The target was the mRNA-degrading endonuclease RelE of the RelBE toxin-antitoxin system from Streptosporangiaceae.

Target sequence: MSEYERAPFELVVGAAARRAISDKLPADIAVGAVEFITSALLENPYRVGKELHEPLTGVHSARLMRDWRILYEIHDEQEPREVHILDIRHRADAYQRR

Starting nanobody, numbered sequentially along its chain: QVQLVESGGGLVQAGGSLRLSCAASGLTDDTLWMGWFRQAPGKEREFVAAILMAGVIHYADSVKGRFTISRDNSKNTQYLQMNSLKPEDTAVYYCAADTRLGSRRSPRADYWGQGTQVTVSS

Here is the predicted structure of the unmutated complex.
Amino acid sequence: MSEYERAPFELVVGAAARRAISDKLPADIAVGAVEFITSALLENPYRVGKELHEPLTGVHSARLMRDWRILYEIHDEQEPREVHILDIRHRADAYQRR
Amino acid sequence: QVQLVESGGGLVQAGGSLRLSCAASGLTDDTLWMGWFRQAPGKEREFVAAILMAGVIHYADSVKGRFTISRDNSKNTQYLQMNSLKPEDTAVYYCAADTRLGSRRSPRADYWGQGTQVTVSS
Repeated sequence: MSEYERAPFELVVGAAARRAISDKLPADIAVGAVEFITSALLENPYRVGKELHEPLTGVHSARLMRDWRILYEIHDEQEPREVHILDIRHRADAYQRR
Repeated sequence: QVQLVESGGGLVQAGGSLRLSCAASGLTDDTLWMGWFRQAPGKEREFVAAILMAGVIHYADSVKGRFTISRDNSKNTQYLQMNSLKPEDTAVYYCAADTRLGSRRSPRADYWGQGTQVTVSS
């Protein structure tokens, strides 16, 4: 094991994403979201999604199943590095501001 | 203030079973997970099992199929049912919780119990 590798990302789930998971999403989508954000997304947040354009510059979007999007930020200039899950939305609504 | 209190540890023969309990108070609604870590003498603390949001459950590979984590919502208590115990399961078991999730290589939690000793004799 290389001691020179950077520490893995830590996961933070924001208030809107927490409300989506607990109250708004269909149950199977909520479970899938938690599985995804705690595994593939956390392992490599750059690989699993894409950075959005204006007005959402700095926000990344990853697909969750066919119809859903996970919106997140990557905080890679700090230690520990963090991924902040901002919201989980249906694809039709994914890029609207709150 | 957050408090996590473990119970149920003890001495058991290999192949036996134990059930650990963790009573929680003061956890906030932004808690991401609650679960168990363990630390054997001379080894690093390692992840065992956790319940995350939406009821998602994670297990370490070394305990899958032998340990079962569950929760009693009415009592704010999590349980770890440990079956088919092996001497290598001997450790202090800690209940833990956090609003953030770290890695298996750098286990991190803001809240820890005091630990309960599990000893599995061969």

All structures and binding changes described here were predicted by computation, not observed in experiments.

The first candidate combined Asp29→Ser in the binder's CDR1 with Arg100→Glu in CDR3 and was predicted to be strongly affinity-lowering relative to the starting design, the initial incumbent. Asp29 had only grazed target Arg18, whereas Arg100 had rested against target Val12 and formed a salt bridge with target Glu82. The edited binder could not be placed reliably on the target. Repulsion between Glu100 and target Glu82 was a plausible cause, although the two edits were not separated.

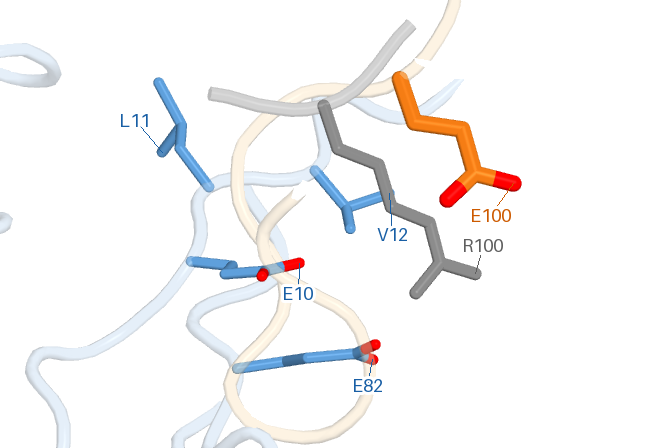
Arg100→Glu is laid onto the earlier pose near target Glu10, Val12 and Glu82, with the old side chain gray, the new one orange and target residues blue. Only one of the repeated predictions is pictured each time, with dashes for its possible hydrogen bonds; a bond that most other predictions lack is treated as absent in the text.

The Arg100→Met candidate's predicted binding fell far short of the incumbent's. Methionine could in principle have preserved the nonpolar contact with target Val12, but it had no charge to pair with target Glu82, and no dependable bound arrangement emerged. This suggested that the loop, as it then stood, relied on the arginine's charge.

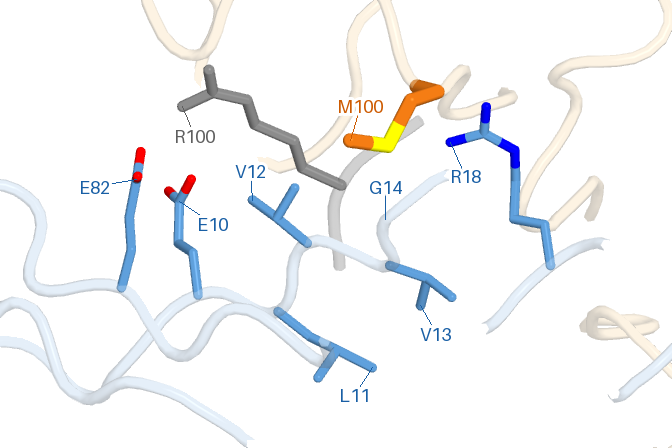
Arg100→Met is superimposed on the earlier pose beside target Glu10, Val12, Arg18 and Glu82.

When His58→Phe was modeled in CDR2, the complex was greatly destabilized. His58 had made only marginal contact with target Thr38, yet its replacement left the binder without a convincing pose. Phenylalanine lacked the polar ring nitrogens that could suit a threonine hydroxyl, but so faint a contact did not explain the size of the loss.

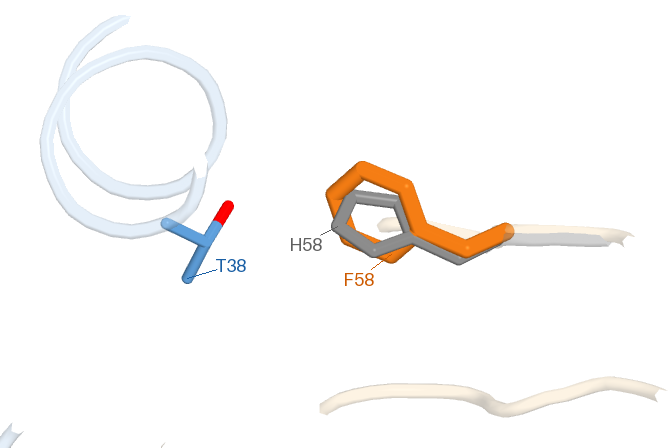
His58→Phe is shown on the earlier pose next to target Thr38.

Predicted engagement of the target by the Met53→Leu candidate intensified, and it became the incumbent. In CDR2, Met53 had lain against Arg18 and Ile21 on a target helix, while Leu53 kept only Ile21. Elsewhere, binder Asp30 gained a backbone hydrogen bond to target Arg18 and binder Arg108 reached target Pro80, although binder Leu32 left target Leu11. The shorter, less flexible leucine may have preserved a hydrophobic fit while letting its neighbors settle more favorably.

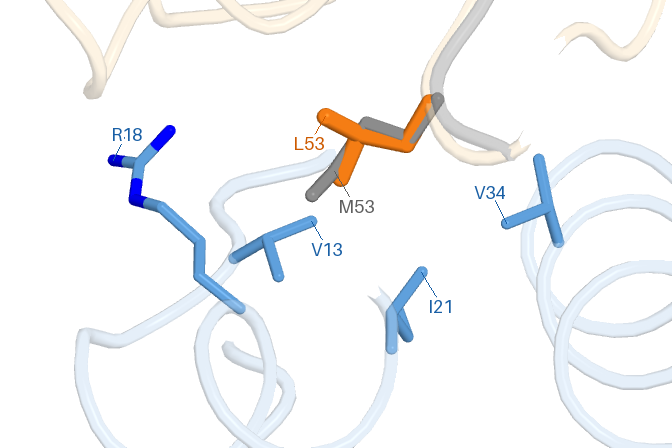
Met53→Leu is shown among target Val13, Arg18, Ile21 and Val34.

Arg100→Met, now made on the Leu53 incumbent, was classed by the prediction as strongly affinity-lowering. In this incumbent, Arg100 still touched target Val12, but its salt bridge went to target Glu10. With methionine, the binder again had no reliable placement. Pairing with an acidic target residue, whichever one it was, appeared to matter for this arrangement of CDR3.

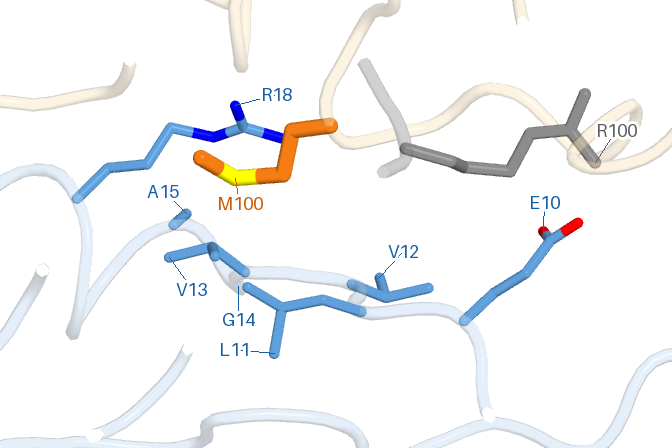
Arg100→Met is laid onto the earlier pose alongside target Glu10, Val12, Val13 and Arg18.

In computed binding, the Ala54→Thr candidate underperformed the incumbent by a wide margin. The methyl group of Ala54 in CDR2 had nestled against Ala30 and Val31 on a target helix, and the threonine version yielded no trustworthy complex. A branched side chain bearing a hydroxyl was probably too bulky or too polar for this close, nonpolar contact.

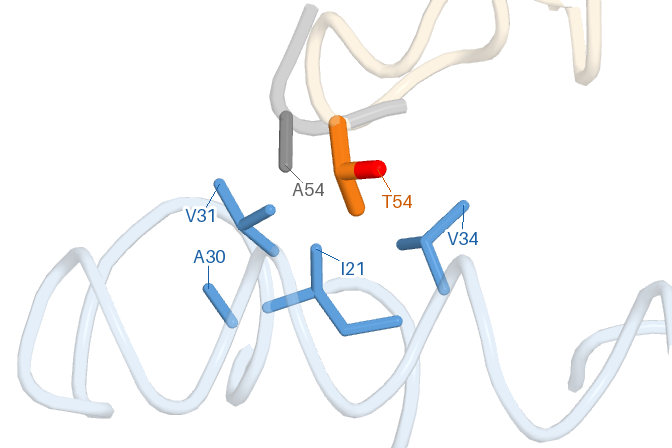
Ala54→Thr is placed on the earlier pose near target Ile21, Ala30, Val31 and Val34.

When Thr31→Arg in CDR1 and Leu101→Phe in CDR3 were modeled together, the stability of the complex was essentially unaffected, so the incumbent stayed. Arg31 made a backbone hydrogen bond to target Arg18, which Thr31 had merely brushed. Phe101 kept the leucine's main-chain hydrogen bond with target Leu11 and its contact with target Thr38, and added packing against Leu11. Binder Leu32 also regained target Leu11, while binder Arg108 lost target Pro80. The site evidently had room for an aromatic ring, but the new contacts brought no net advantage.

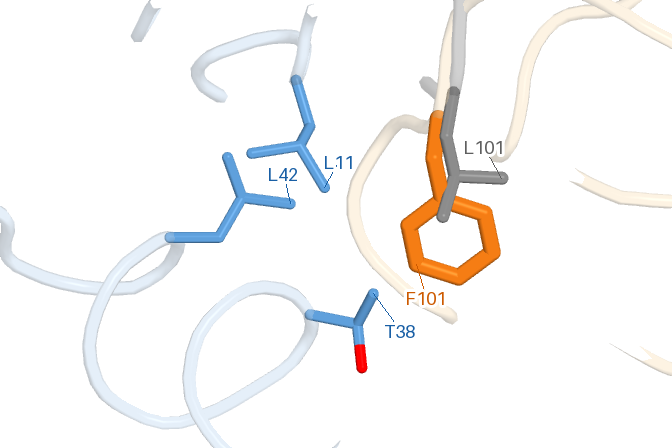
Leu101→Phe is shown with target Leu11, Thr38 and Leu42.

With Thr99→Arg in CDR3, predicted engagement of the target strengthened, and the edit joined Leu53 in the incumbent. Thr99 had scarcely reached target Arg18, and Arg99 only skimmed target Leu11 and Val12. Binder Leu32 recovered its contact with target Leu11, but binder Leu52 lost target Val34, and binder Arg108 no longer packed against target Glu10 or Pro80. These contacts did not account for the gain. Extra positive charge in a loop facing target Glu10 and Glu82 was one possible contribution.

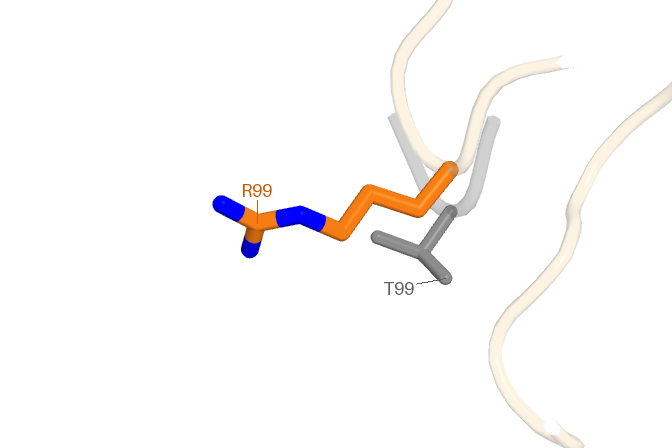
Thr99→Arg is shown with no target residue close enough to be drawn.

The candidate pairing Arg100→Met with Gly102→Phe was predicted to be affinity-enhancing, and both edits were carried forward. The binder shifted on the target. Met100 gave up the arginine's salt bridge with target Glu10, lay against target Val12 and Arg18, and formed a main-chain hydrogen bond with target Val13. Gly102 had hardly touched target Phe9 and Glu10, whereas Phe102 leaned on target Thr38 and took over the main-chain bond to target Leu11 from binder Leu101.

Beyond CDR3, binder Asp30 gained a salt bridge with target Arg18, and binder Leu53 came to rest on the same arginine. Binder Leu52 exchanged target Thr38 for Val34, and binder Leu32 lost target Leu11. CDR3 thus seemed to pair with the target strand in a new register that no longer needed a charge at position 100. Met100 had twice been costly in other backgrounds, but neither edit was tried alone on this incumbent, so the credit belonged to the pair.

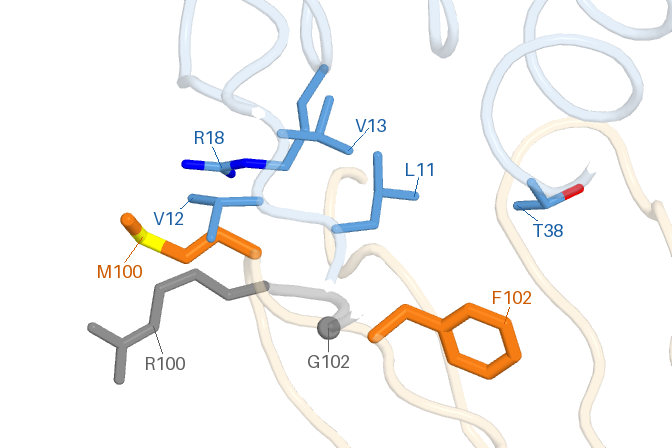
Arg100→Met and Gly102→Phe are shown near target Leu11, Val12, Val13, Arg18 and Thr38, with the old binder laid onto the new pose.

The Leu53→Phe candidate's predicted binding lagged far behind that of the new incumbent. Phenylalanine touched target Arg18 and Ile21 just as leucine had, but binder Asp30 lost its backbone hydrogen bond to Arg18. That bond had first appeared with Leu53, which suggested that a longer or bulkier side chain here could disturb the geometry around the target arginine while keeping its own partners.

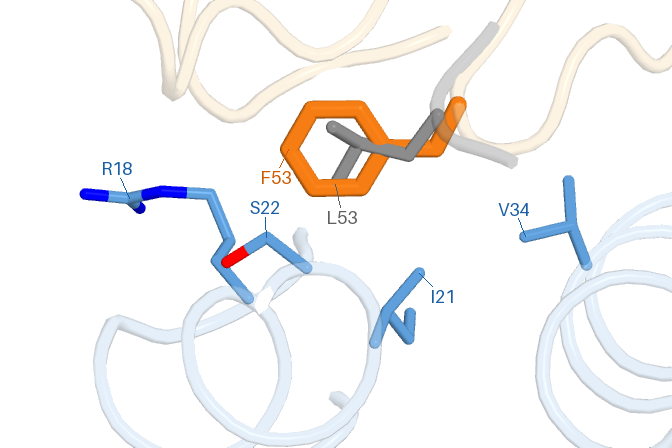
Leu53→Phe is shown beside target Arg18, Ile21, Ser22 and Val34.

When Met100→Ile was modeled, the complex was about as stable as before, and the incumbent kept its methionine. Ile100 lost the packing against target Val12 and Arg18 but retained the main-chain hydrogen bond with target Val13. In this pose, the position seemed to contribute more through its backbone than through the shape of its side chain.

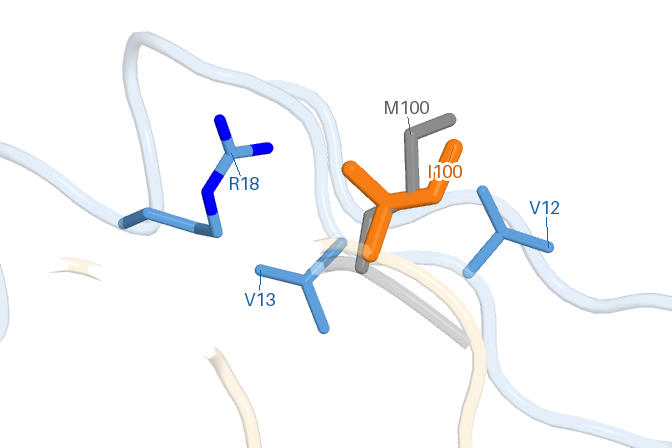
Met100→Ile is shown with target Val12, Val13 and Arg18.

Computed engagement of the target by the Leu53→Gly candidate waned sharply. The edit removed the side chain that had covered target Arg18 and Ile21, and no credible pose was found. Glycine probably left a gap and made CDR2 more flexible. Taken with methionine and phenylalanine, it pointed to a preference for a compact hydrophobic side chain of leucine's size.

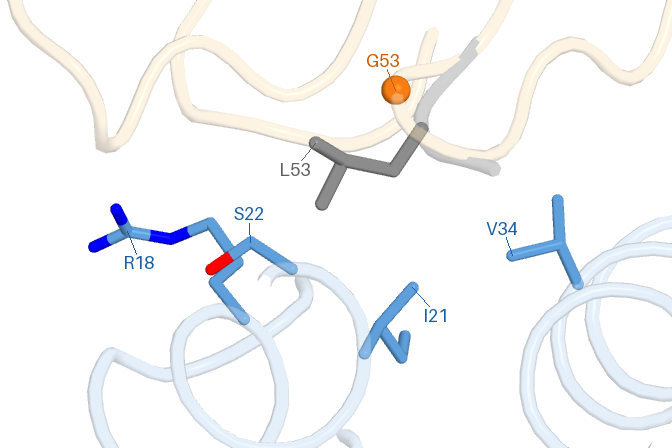
Leu53→Gly is superimposed on the earlier pose near target Arg18, Ile21, Ser22 and Val34.

The candidate carrying Phe102→Gly and Arg104→Ser in CDR3 was predicted to lower affinity severely. Gly102 made a backbone hydrogen bond to target Glu10 in place of the phenylalanine's contacts with target Leu11 and Thr38. Arg104 had donated a hydrogen bond to the backbone of target Thr38, whereas Ser104 found no lasting partner. The pose moved, and binder Met100 lost its bond with target Val13.

Target Arg18 also lost its salt bridge with binder Asp30 and a backbone hydrogen bond from binder Arg99. New backbone bonds to that arginine from binder Asp29 and Thr31, and the return of binder Leu52 to target Thr38, did not compensate. The strand pairing appeared to have come undone, though this candidate alone could not apportion the loss between its edits.

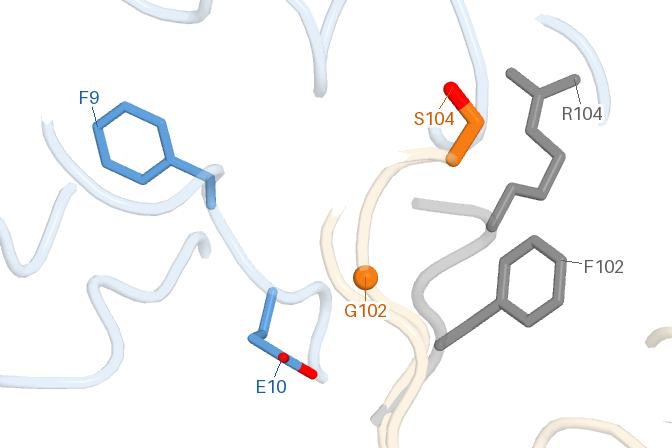
Phe102→Gly and Arg104→Ser are shown with target Phe9 and Glu10, with the old binder laid onto the new pose.

The Arg104→Asn candidate greatly underperformed the incumbent in predicted binding. Asn104 made only glancing contact with target Pro8, and the hydrogen bond to the backbone of target Thr38 was gone. Although asparagine could also donate hydrogen bonds, it was probably too short to reach that far, and it lacked the arginine's charge.

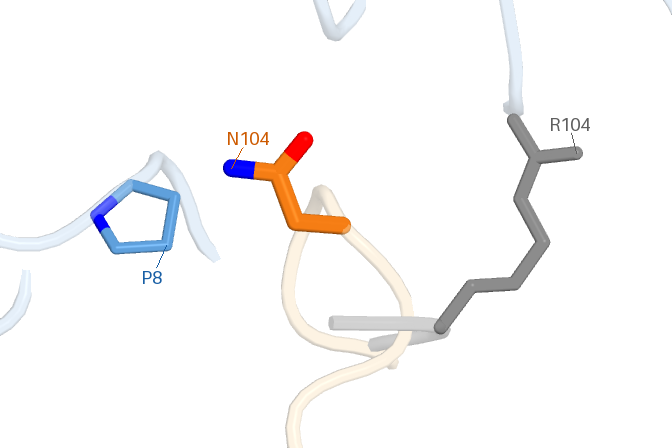
Arg104→Asn is shown near target Pro8, with the old binder superimposed on the new pose.

When Phe102→His was modeled, the complex was heavily destabilized. Instead of meeting target Leu11 and Thr38, His102 lay against target Glu10 and hydrogen-bonded to it. The main-chain bond with target Leu11 reverted to binder Leu101, and binder Met100 lost its bond with target Val13 while gaining contact with target Glu82. Binder Leu52 returned to target Thr38, and target Arg18 lost both the salt bridge from binder Asp30 and the backbone bond from binder Arg99. A polar ring apparently could not hold the register that the hydrophobic phenyl ring had supported.

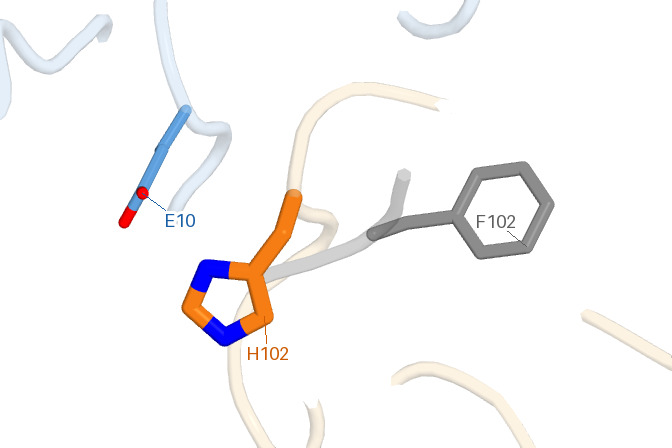
Phe102→His is shown beside target Glu10, with the old binder laid onto the new pose.

Predicted engagement of the target by the Asp30→Leu candidate weakened greatly. Asp30 in CDR1 had held target Arg18 through both a salt bridge and a backbone hydrogen bond, while Leu30 only brushed it. Binder Arg108 also lost its packing against target Glu10. Leucine resembled aspartate in shape, so the missing negative charge was the likeliest cause.

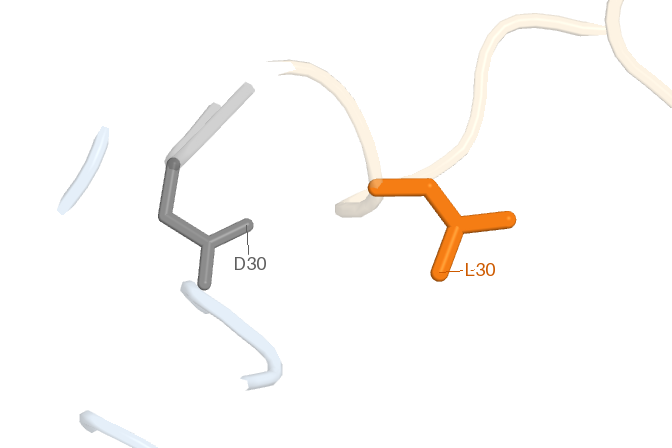
Asp30→Leu is shown with the old binder laid onto the new pose and no target residue near enough to be drawn.

The best design overall carried Met53→Leu, Thr99→Arg, Arg100→Met and Gly102→Phe. It was predicted to bind far better than the starting nanobody, and its interface was modeled with confidence.

Final sequence: QVQLVESGGGLVQAGGSLRLSCAASGLTDDTLWMGWFRQAPGKEREFVAAILLAGVIHYADSVKGRFTISRDNSKNTQYLQMNSLKPEDTAVYYCAADRMLFSRRSPRADYWGQGTQVTVSS

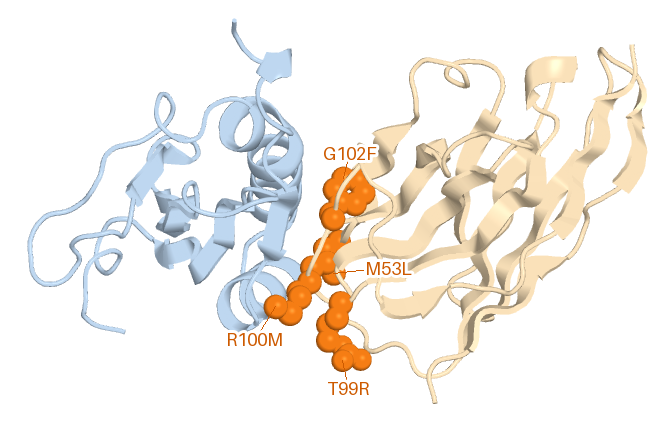
The whole final complex is shown with the target pale blue, the binder pale orange and the side chains that differ from the start as orange spheres.

Against this target, the predictions favored a CDR3 whose backbone paired with target Val13 and Leu11 through binder positions 100 and 102. That arrangement was best served by a hydrophobic ring, Phe102, against target Thr38 and a long hydrogen-bond donor, Arg104, reaching the same residue's backbone. Position 100 then accepted methionine or isoleucine. Arginine was preferred to threonine at position 99, where it ended up with a backbone bond to target Arg18 despite their like charges. Binder Ser103, Ser106 and Arg108 supplied polar partners for target Glu10, with Arg108 also pairing with target Glu82, although these positions were never varied.

In the other loops, the predictions favored an acidic Asp30 facing target Arg18, a medium-sized hydrophobic Leu53 against target Arg18 and Ile21, a small Ala54 against target Ala30 and Val31, and a polar His58, which hydrogen-bonded to target Thr38 in the final complex. The binder's unedited Leu52 and Val56 covered the helix around target Val34. The changes to avoid, by the same predictions, were leucine at binder position 30, phenylalanine or glycine at 53, threonine at 54, phenylalanine at 58, a polar ring at 102, a short side chain at 104, and removal of the positive charge at 100 while CDR3 remained in its original register.